Minibinder mutations against a putative glutaredoxin

The target is putative glutaredoxin.1 from Candidatus Dojkabacteria.

Target sequence: MNVRDDITKITMYSTSWCGDCVRARMFFDRFKIDYIEVDIEEQPDAEMVMRQLSGGRRSVPTIHIEYKDNAPADLLIEPDFNELAKTFLL

Starting binder: MRRRRRSRSRRRRRYYRRIIRDVVDWILEVLESGSLSTELLEIVVEWAVDIAKEFGLEWLLEKVKEILEKNNPELAEYFEKVIKEFKAE

Structure prediction before any mutation:
């Protein structure tokens, strides 16, 4: 299993023009990782949620990861390929 | 998405090309590390092949073969078929 089966939901807060967001999309698509993308310029309430998760930052991409059995969620802020691989593949 | 400007489309294409360079660099780095499981190794190698086909990058396939010869000789022999098929197309 290349993708962690304990993950129940992945939400990526993004914008359409963000280069680092393209990186994350390509990674998720290549490894067939299902995620929900929320464009914070199109959904103003989503920006507020993202900033609350990140402690006030407006950094994209911000990736929120929820787990089975009420395990504590994780948050990735502007991850590179190594961080993405470490989190989702290894 | 409803508002479309020509400069935004051109900017997305420029970002895409930059990201492809980053993907290629990461692929080569992680392959050289020798730390991937067999399943992940196959996915990463397949990604390199897809990129090489899309952008006509024979040099990328030759580099991947070079790395595999050092780290995974058995897979390198299989990969020679991939390179031959690429050149035939």
């Amino acid at each position: 299993m290349n993708v962690r089966d304990d993950i129940t939901k992945i939400t990526m807060y993004s914008t359409s023009w963000c280069g680092d967001c393209v990186r994350a999309r390509m990674f998720f698509d290549r490894f067939k990782i299902d995620y929900i993308e929320v464009d914070i310029e199109e959904q103003p309430d989503a920006e507020m949620v993202m900033r609350q998760l990140s402690g006030g930052r407006r950094s994209v991409p911000t990736i929120h990861i929820e787990y089975k059995d009420n395990a504590p969620a994780d948050l990735l802020i502007e991850p590179d390929f190594n961080e993405l691989a470490k989190t989702f593949l290894l | 998405m409803r508002r479309r400007r020509r400069s935004r489309s051109r900017r997305r294409r420029r970002y895409y090309r930059r990201i492809i360079r980053d993907v290629v660099d990461w692929i080569l780095e992680v392959l050289e590390s020798g730390s991937l499981s067999t399943e992940l190794l196959e996915i990463v190698v397949e990604w390199a092949v897809d990129i090489a086909k899309e952008f006509g990058l024979e040099w990328l396939l030759e580099k991947v073969k070079e790395i595999l010869e050092k780290n995974n000789p058995e897979l390198a022999e299989y990969f020679e078929k991939v390179i031959k098929e690429f050149k035939a197309e």

All structures and outcomes here are computed rather than measured, and every statement about binding rests on a predicted score for the interface.

Step 1. I20→T is predicted to weaken binding. I20 sits on the binder's first helix and only grazes the target's M26, yet with threonine there the model cannot place the binder reliably. Threonine is smaller, more polar and less comfortable in a helix, so the cost may come from disturbing the binder itself as much as from losing that marginal contact.

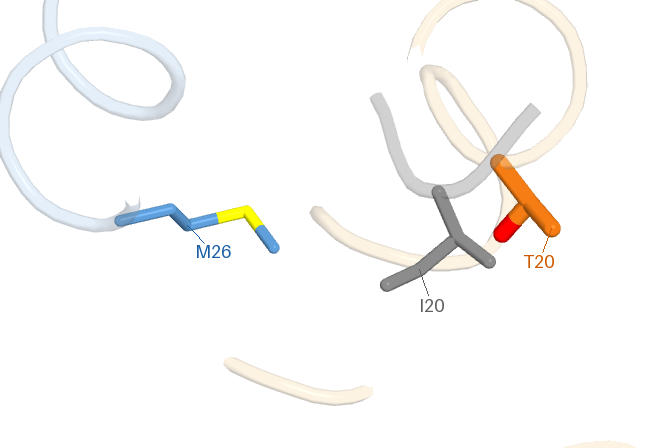
I20→T near the target's M26, with the variant laid onto the earlier design's pose, the old side chain in gray, the new one in orange and target residues in blue. These views use one predicted model apiece and draw its polar contacts as dashes; the text counts only contacts that most of the models share.

Step 2. Y16→F comes out behind the starting design in the prediction. This first-helix tyrosine has no consistent contact with the target, and the mutation removes only its hydroxyl group. Even so, the binder's position becomes uncertain. The contacts do not explain this result.

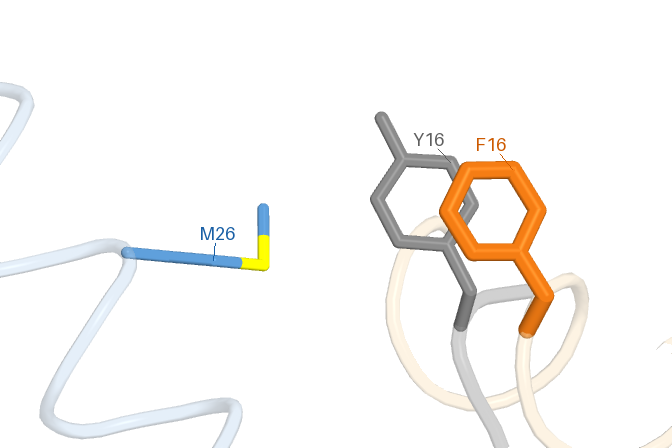
Y16→F overlaid on the earlier design's pose, with the target's M26.

Step 3. R8→E/W26→L is expected to be a much weaker binder, and no dependable docking emerges for it. Both positions are on the first helix. R8 makes no lasting contact in the starting design, whereas W26 lies against the target's F31 and F81 and forms a hydrogen bond with its N82. Leucine has neither the broad ring nor the hydrogen-bond donor of tryptophan. That makes W26→L the likelier culprit, but the charge reversal at position 8 comes with it, and the two effects cannot be separated.

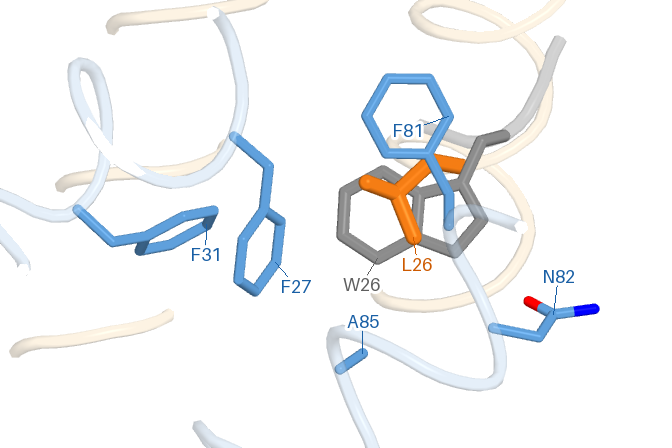
W26→L with target residues F27, F31, F81, N82 and A85.

Step 4. W47→L is far inferior by the score. From the binder's second helix, W47 reaches the target's M26, R30 and F31. A flat indole suits that mix, since it can cover methionine and phenylalanine while lying alongside an arginine side chain. With leucine the model loses track of where the binder belongs, which suggests that being hydrophobic is not enough here and that size and shape matter.

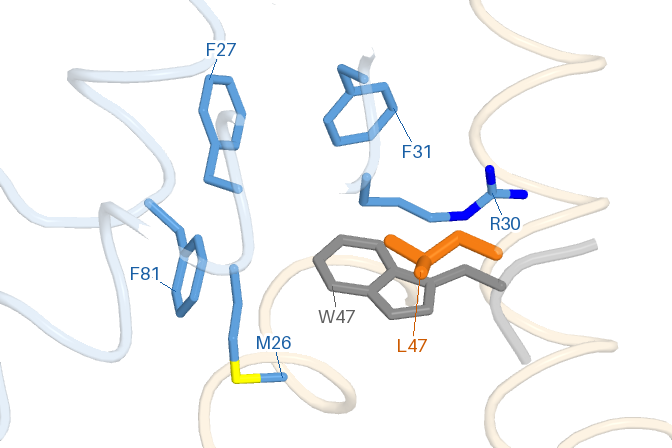
W47→L with target residues M26, F27, R30, F31 and F81.

Step 5. W47→S is predicted to weaken binding greatly. Serine is tiny and polar, with almost no surface to offer the target's M26, R30 and F31, and the arrangement of the complex is again unresolved. Presumably it leaves bare the patch that the tryptophan covers.

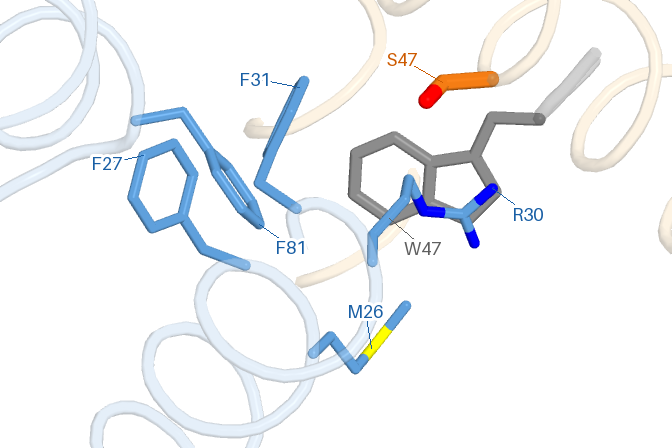
W47→S among the target's M26, F27, R30, F31 and F81.

Step 6. D50→F comes out far behind in the prediction. D50 is about one helical turn past W47 and forms a salt bridge with the target's R30. Phenylalanine removes the negative charge and adds a bulky ring, and the variant has no trustworthy placement. An aromatic ring can pair with arginine in principle, but here it appears to be a poor substitute for the carboxylate.

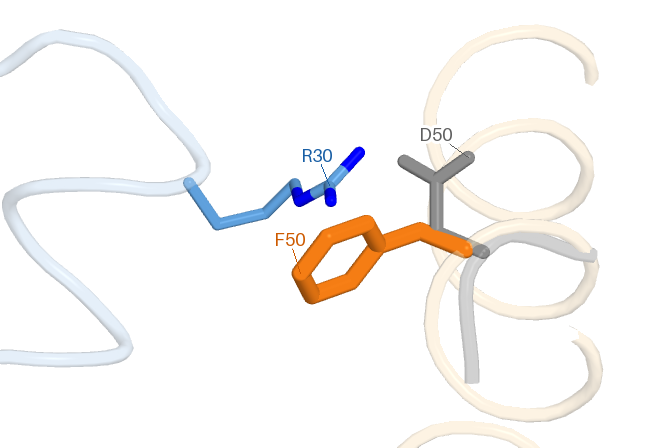
D50→F superimposed on the earlier design's pose, beside the target's R30.

Step 7. With I43→W, the design is expected to be a much weaker binder. I43, one turn before W47 on the second helix, rests against the target's F31. The model finds no convincing way to dock the tryptophan variant. Crowding is a plausible reason, because binder residues W26 and W47 already meet the same phenylalanine and may leave no room for another large ring.

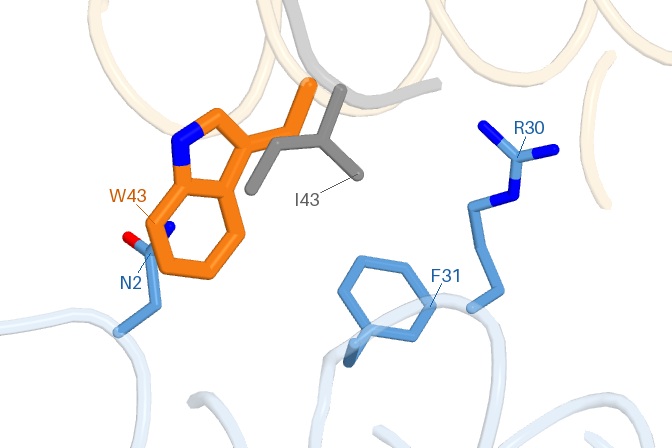
I43→W laid onto the earlier design's pose, with target residues N2, R30 and F31.

Step 8. R12→Y is predicted to strengthen binding. The arginine, in the highly charged early stretch of the first helix, has no regular partner on the target. The tyrosine settles against the target's V22, and the binder shifts its pose. An aromatic ring is a better match for valine than a flexible, charged side chain is, so the gain probably comes from extending the nonpolar interface, though the shift may contribute too. This variant becomes the current lead.

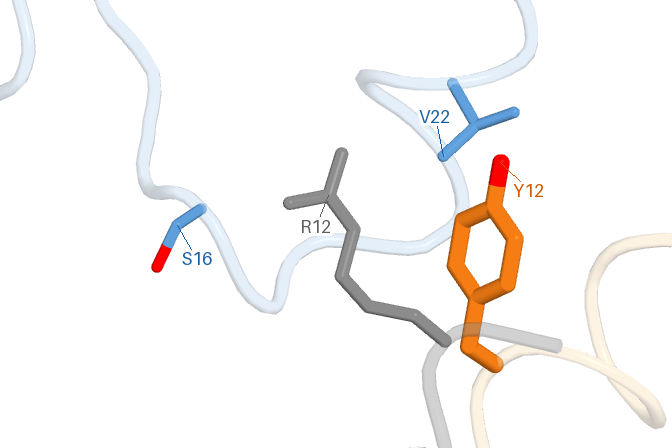
R12→Y with the target's S16 and V22.

Step 9. E29→K/W47→Q is far inferior to the current lead by the score. E29, on the first helix, only brushes the target's N82, while W47 now touches the target's F81 as well as M26, R30 and F31. After the double mutation, the binder's location is unclear. A polar glutamine is unlikely to replace the ring's packing, and steps 4 and 5 suggest that losing W47 could account for the drop. The effect of E29→K alone remains unknown.

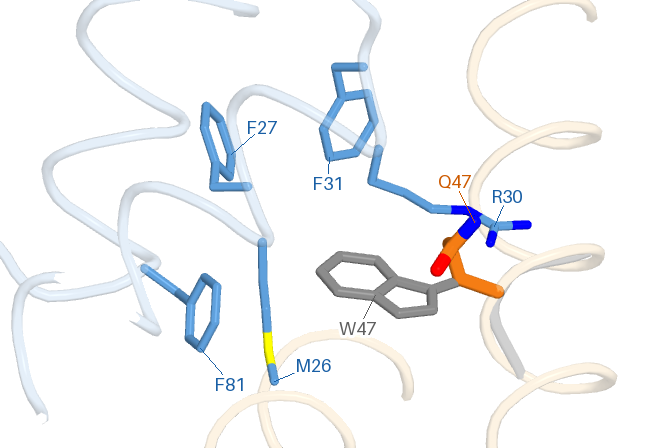
W47→Q overlaid on the earlier design's pose, with target residues M26, F27, R30, F31 and F81.

Step 10. W47→T lands far behind the current lead in the prediction, with no reliable bound arrangement. Threonine has one more methyl group than serine but is still much too short to span the target's M26, R30, F31 and F81. Nonpolar and polar replacements alike have now scored poorly, and what they share is the absence of a large aromatic surface.

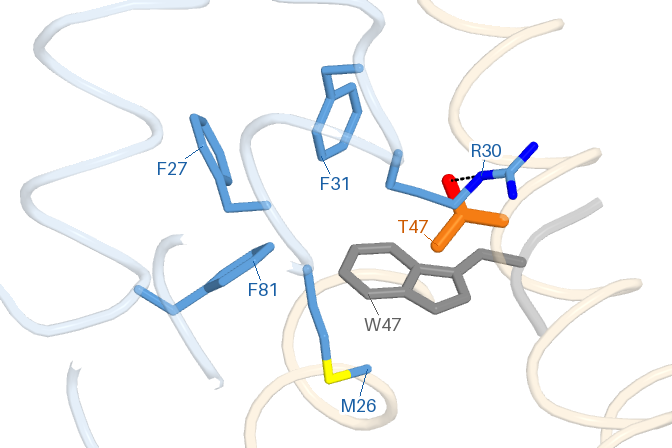
W47→T surrounded by the target's M26, F27, R30, F31 and F81.

Step 11. E39→D leaves predicted binding about the same. The glutamate on the second helix touches M1, at the target's N-terminus. Aspartate keeps the charge but is one carbon shorter and no longer holds that contact, which seems to be worth little. The current lead keeps E39.

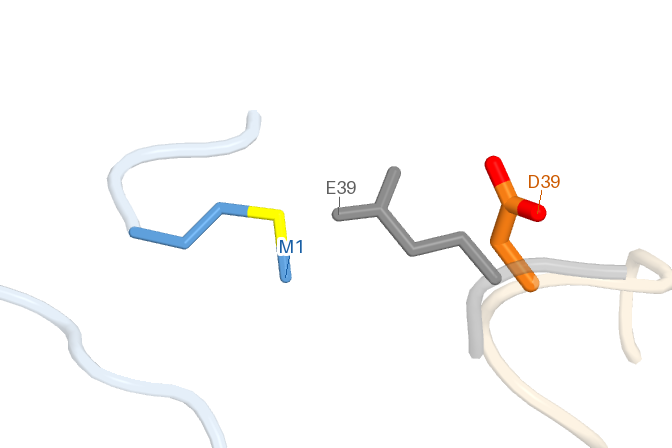
E39→D near the target's M1.

Step 12. V23→L is expected to give a much stronger binder. Valine and leucine at this first-helix position both contact the target's F81. Nearby, the binder's I19 loses contact with the target's M26, and the binder's W26 trades its hydrogen bond to the target's N82 for a packing contact. These changes do not obviously explain so large a gain. Leucine reaches farther and favors helices more than valine does, so it may fit the F81 ring more snugly or steady the helix. L23 joins Y12 in the current lead.

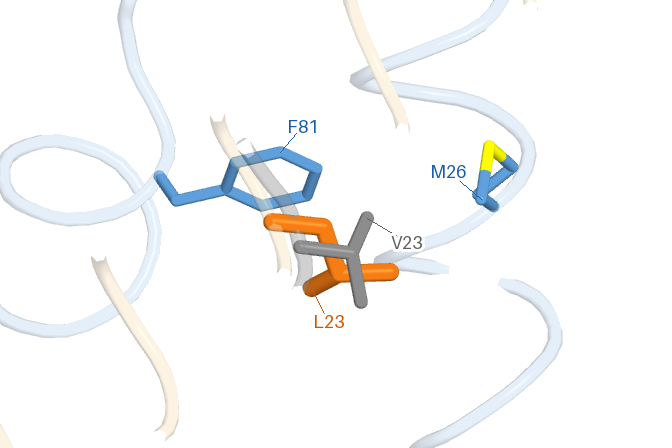
V23→L with the target's M26 and F81.

Step 13. L40→N/E54→N is superior to the current lead by the score. L40, on the second helix, touches the target's F31 and L89, and asparagine retains only the F31 contact. The binder's loop residue L36 picks up L89, while its V44 loses contact with F31. Position 54, farther along the second helix, stays clear of the target before and after. The gain could reflect repacking around L89 or the removal of a negative charge, but neither mutation is tested alone. Both are carried forward.

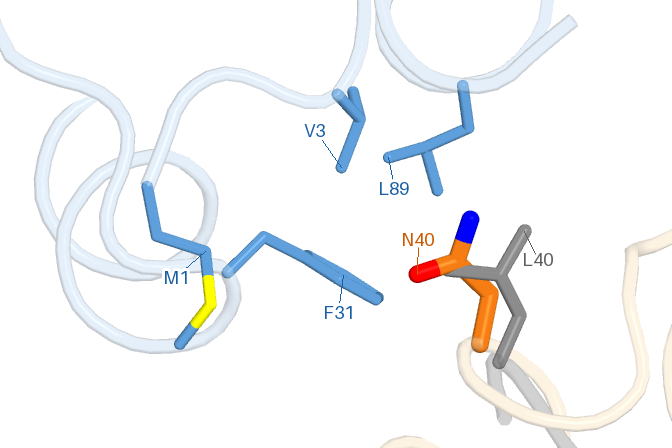
L40→N with target residues M1, V3, F31 and L89.

Step 14. L23→D is predicted to weaken binding severely. It replaces the leucine lying against the target's F81 with a short, charged side chain, and the model can no longer settle on a complex. Burying a carboxylate against a phenyl ring is costly, and aspartate is also a poor helix former. Together with step 12, this points to a nonpolar site where leucine fits better than valine.

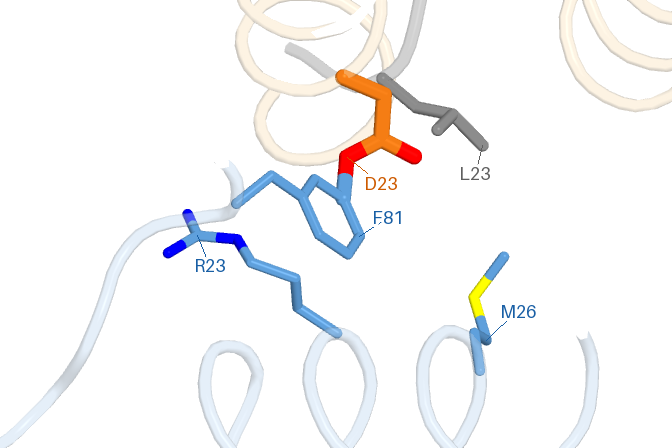
L23→D with the target's R23, M26 and F81.

Step 15. R8→F comes out roughly level with the current lead in the prediction. By this stage the binder's R8 forms a hydrogen bond with the target's S16. Phenylalanine gives that up and leans against the neighboring W17 in the same target loop. The polar and aromatic contacts appear to be of similar value, and R8 stays.

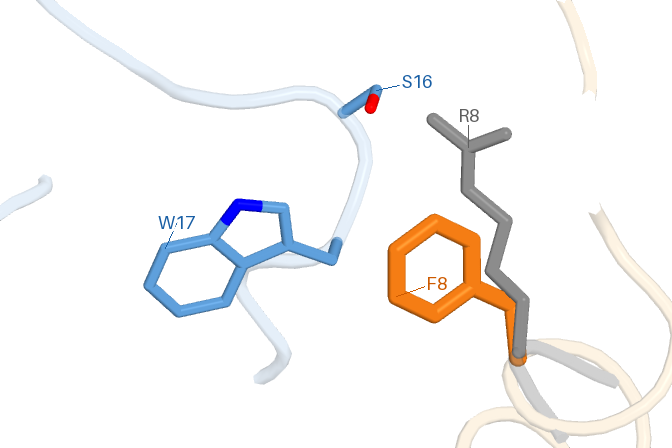
R8→F beside the target's S16 and W17.

Step 16. Y16→Q/L36→A is expected to be a weaker binder than the current lead. Y16 lightly touches the target's V22 and M26, and L36 reaches from the binder's loop to the target's C-terminal L89 and L90. Neither replacement keeps a lasting contact. Alanine is probably too short to meet the two leucines, but position 16 is also sensitive in step 2, so either mutation or both could be responsible.

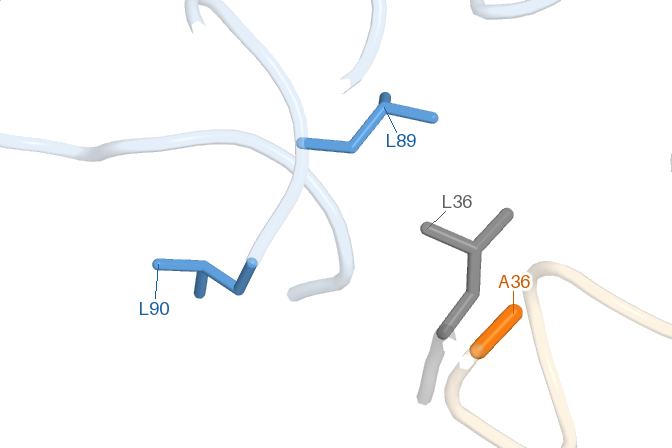
L36→A with the target's L89 and L90.

The best design overall is the one from step 13, which carries R12→Y/V23→L/L40→N/E54→N. It is predicted to bind much more strongly than the starting design, and its interface is modelled with confidence.

Final binder: MRRRRRSRSRRYRRYYRRIIRDLVDWILEVLESGSLSTENLEIVVEWAVDIAKNFGLEWLLEKVKEILEKNNPELAEYFEKVIKEFKAE

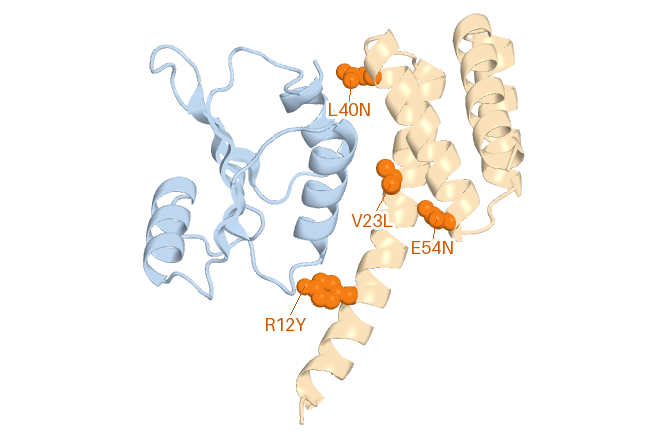
The whole final complex, with the target in pale blue, the binder in pale orange and the side chains that differ from the start as orange spheres.

For this target, the predictions favor two helices covering the largely nonpolar surface around its M26, F31 and F81. The clearest preferences on the binder are tryptophan at 47, across the target's M26, R30 and F31, and leucine at 23, against its F81. The binder's W26 also covers the target's F31, F81, N82 and A85, and looks worth keeping, although it is only changed as part of a pair. Medium-sized aliphatic residues at binder positions 19 and 43 complete this core.

Around the core, binder acids pair with target arginines, D50 with R30 and D22 with R23, though only D50 is tested. At one end, the predictions favor tyrosine at binder position 12, which in the final model touches the target's W17 and V22 and forms a hydrogen bond with the backbone of its S16. At the other, the binder's L36 meets the target's L89 and L90. Binder positions 8 and 39 tolerate the single mutations tried, and asparagines at 40 and 54 are favored as a pair.

The predictions argue against smaller side chains at binder position 47, aspartate at 23, tryptophan at 43 and replacing the acid at 50 with phenylalanine. They also favor leaving the binder's Y16 and I20 alone, even though both have little direct contact with the target.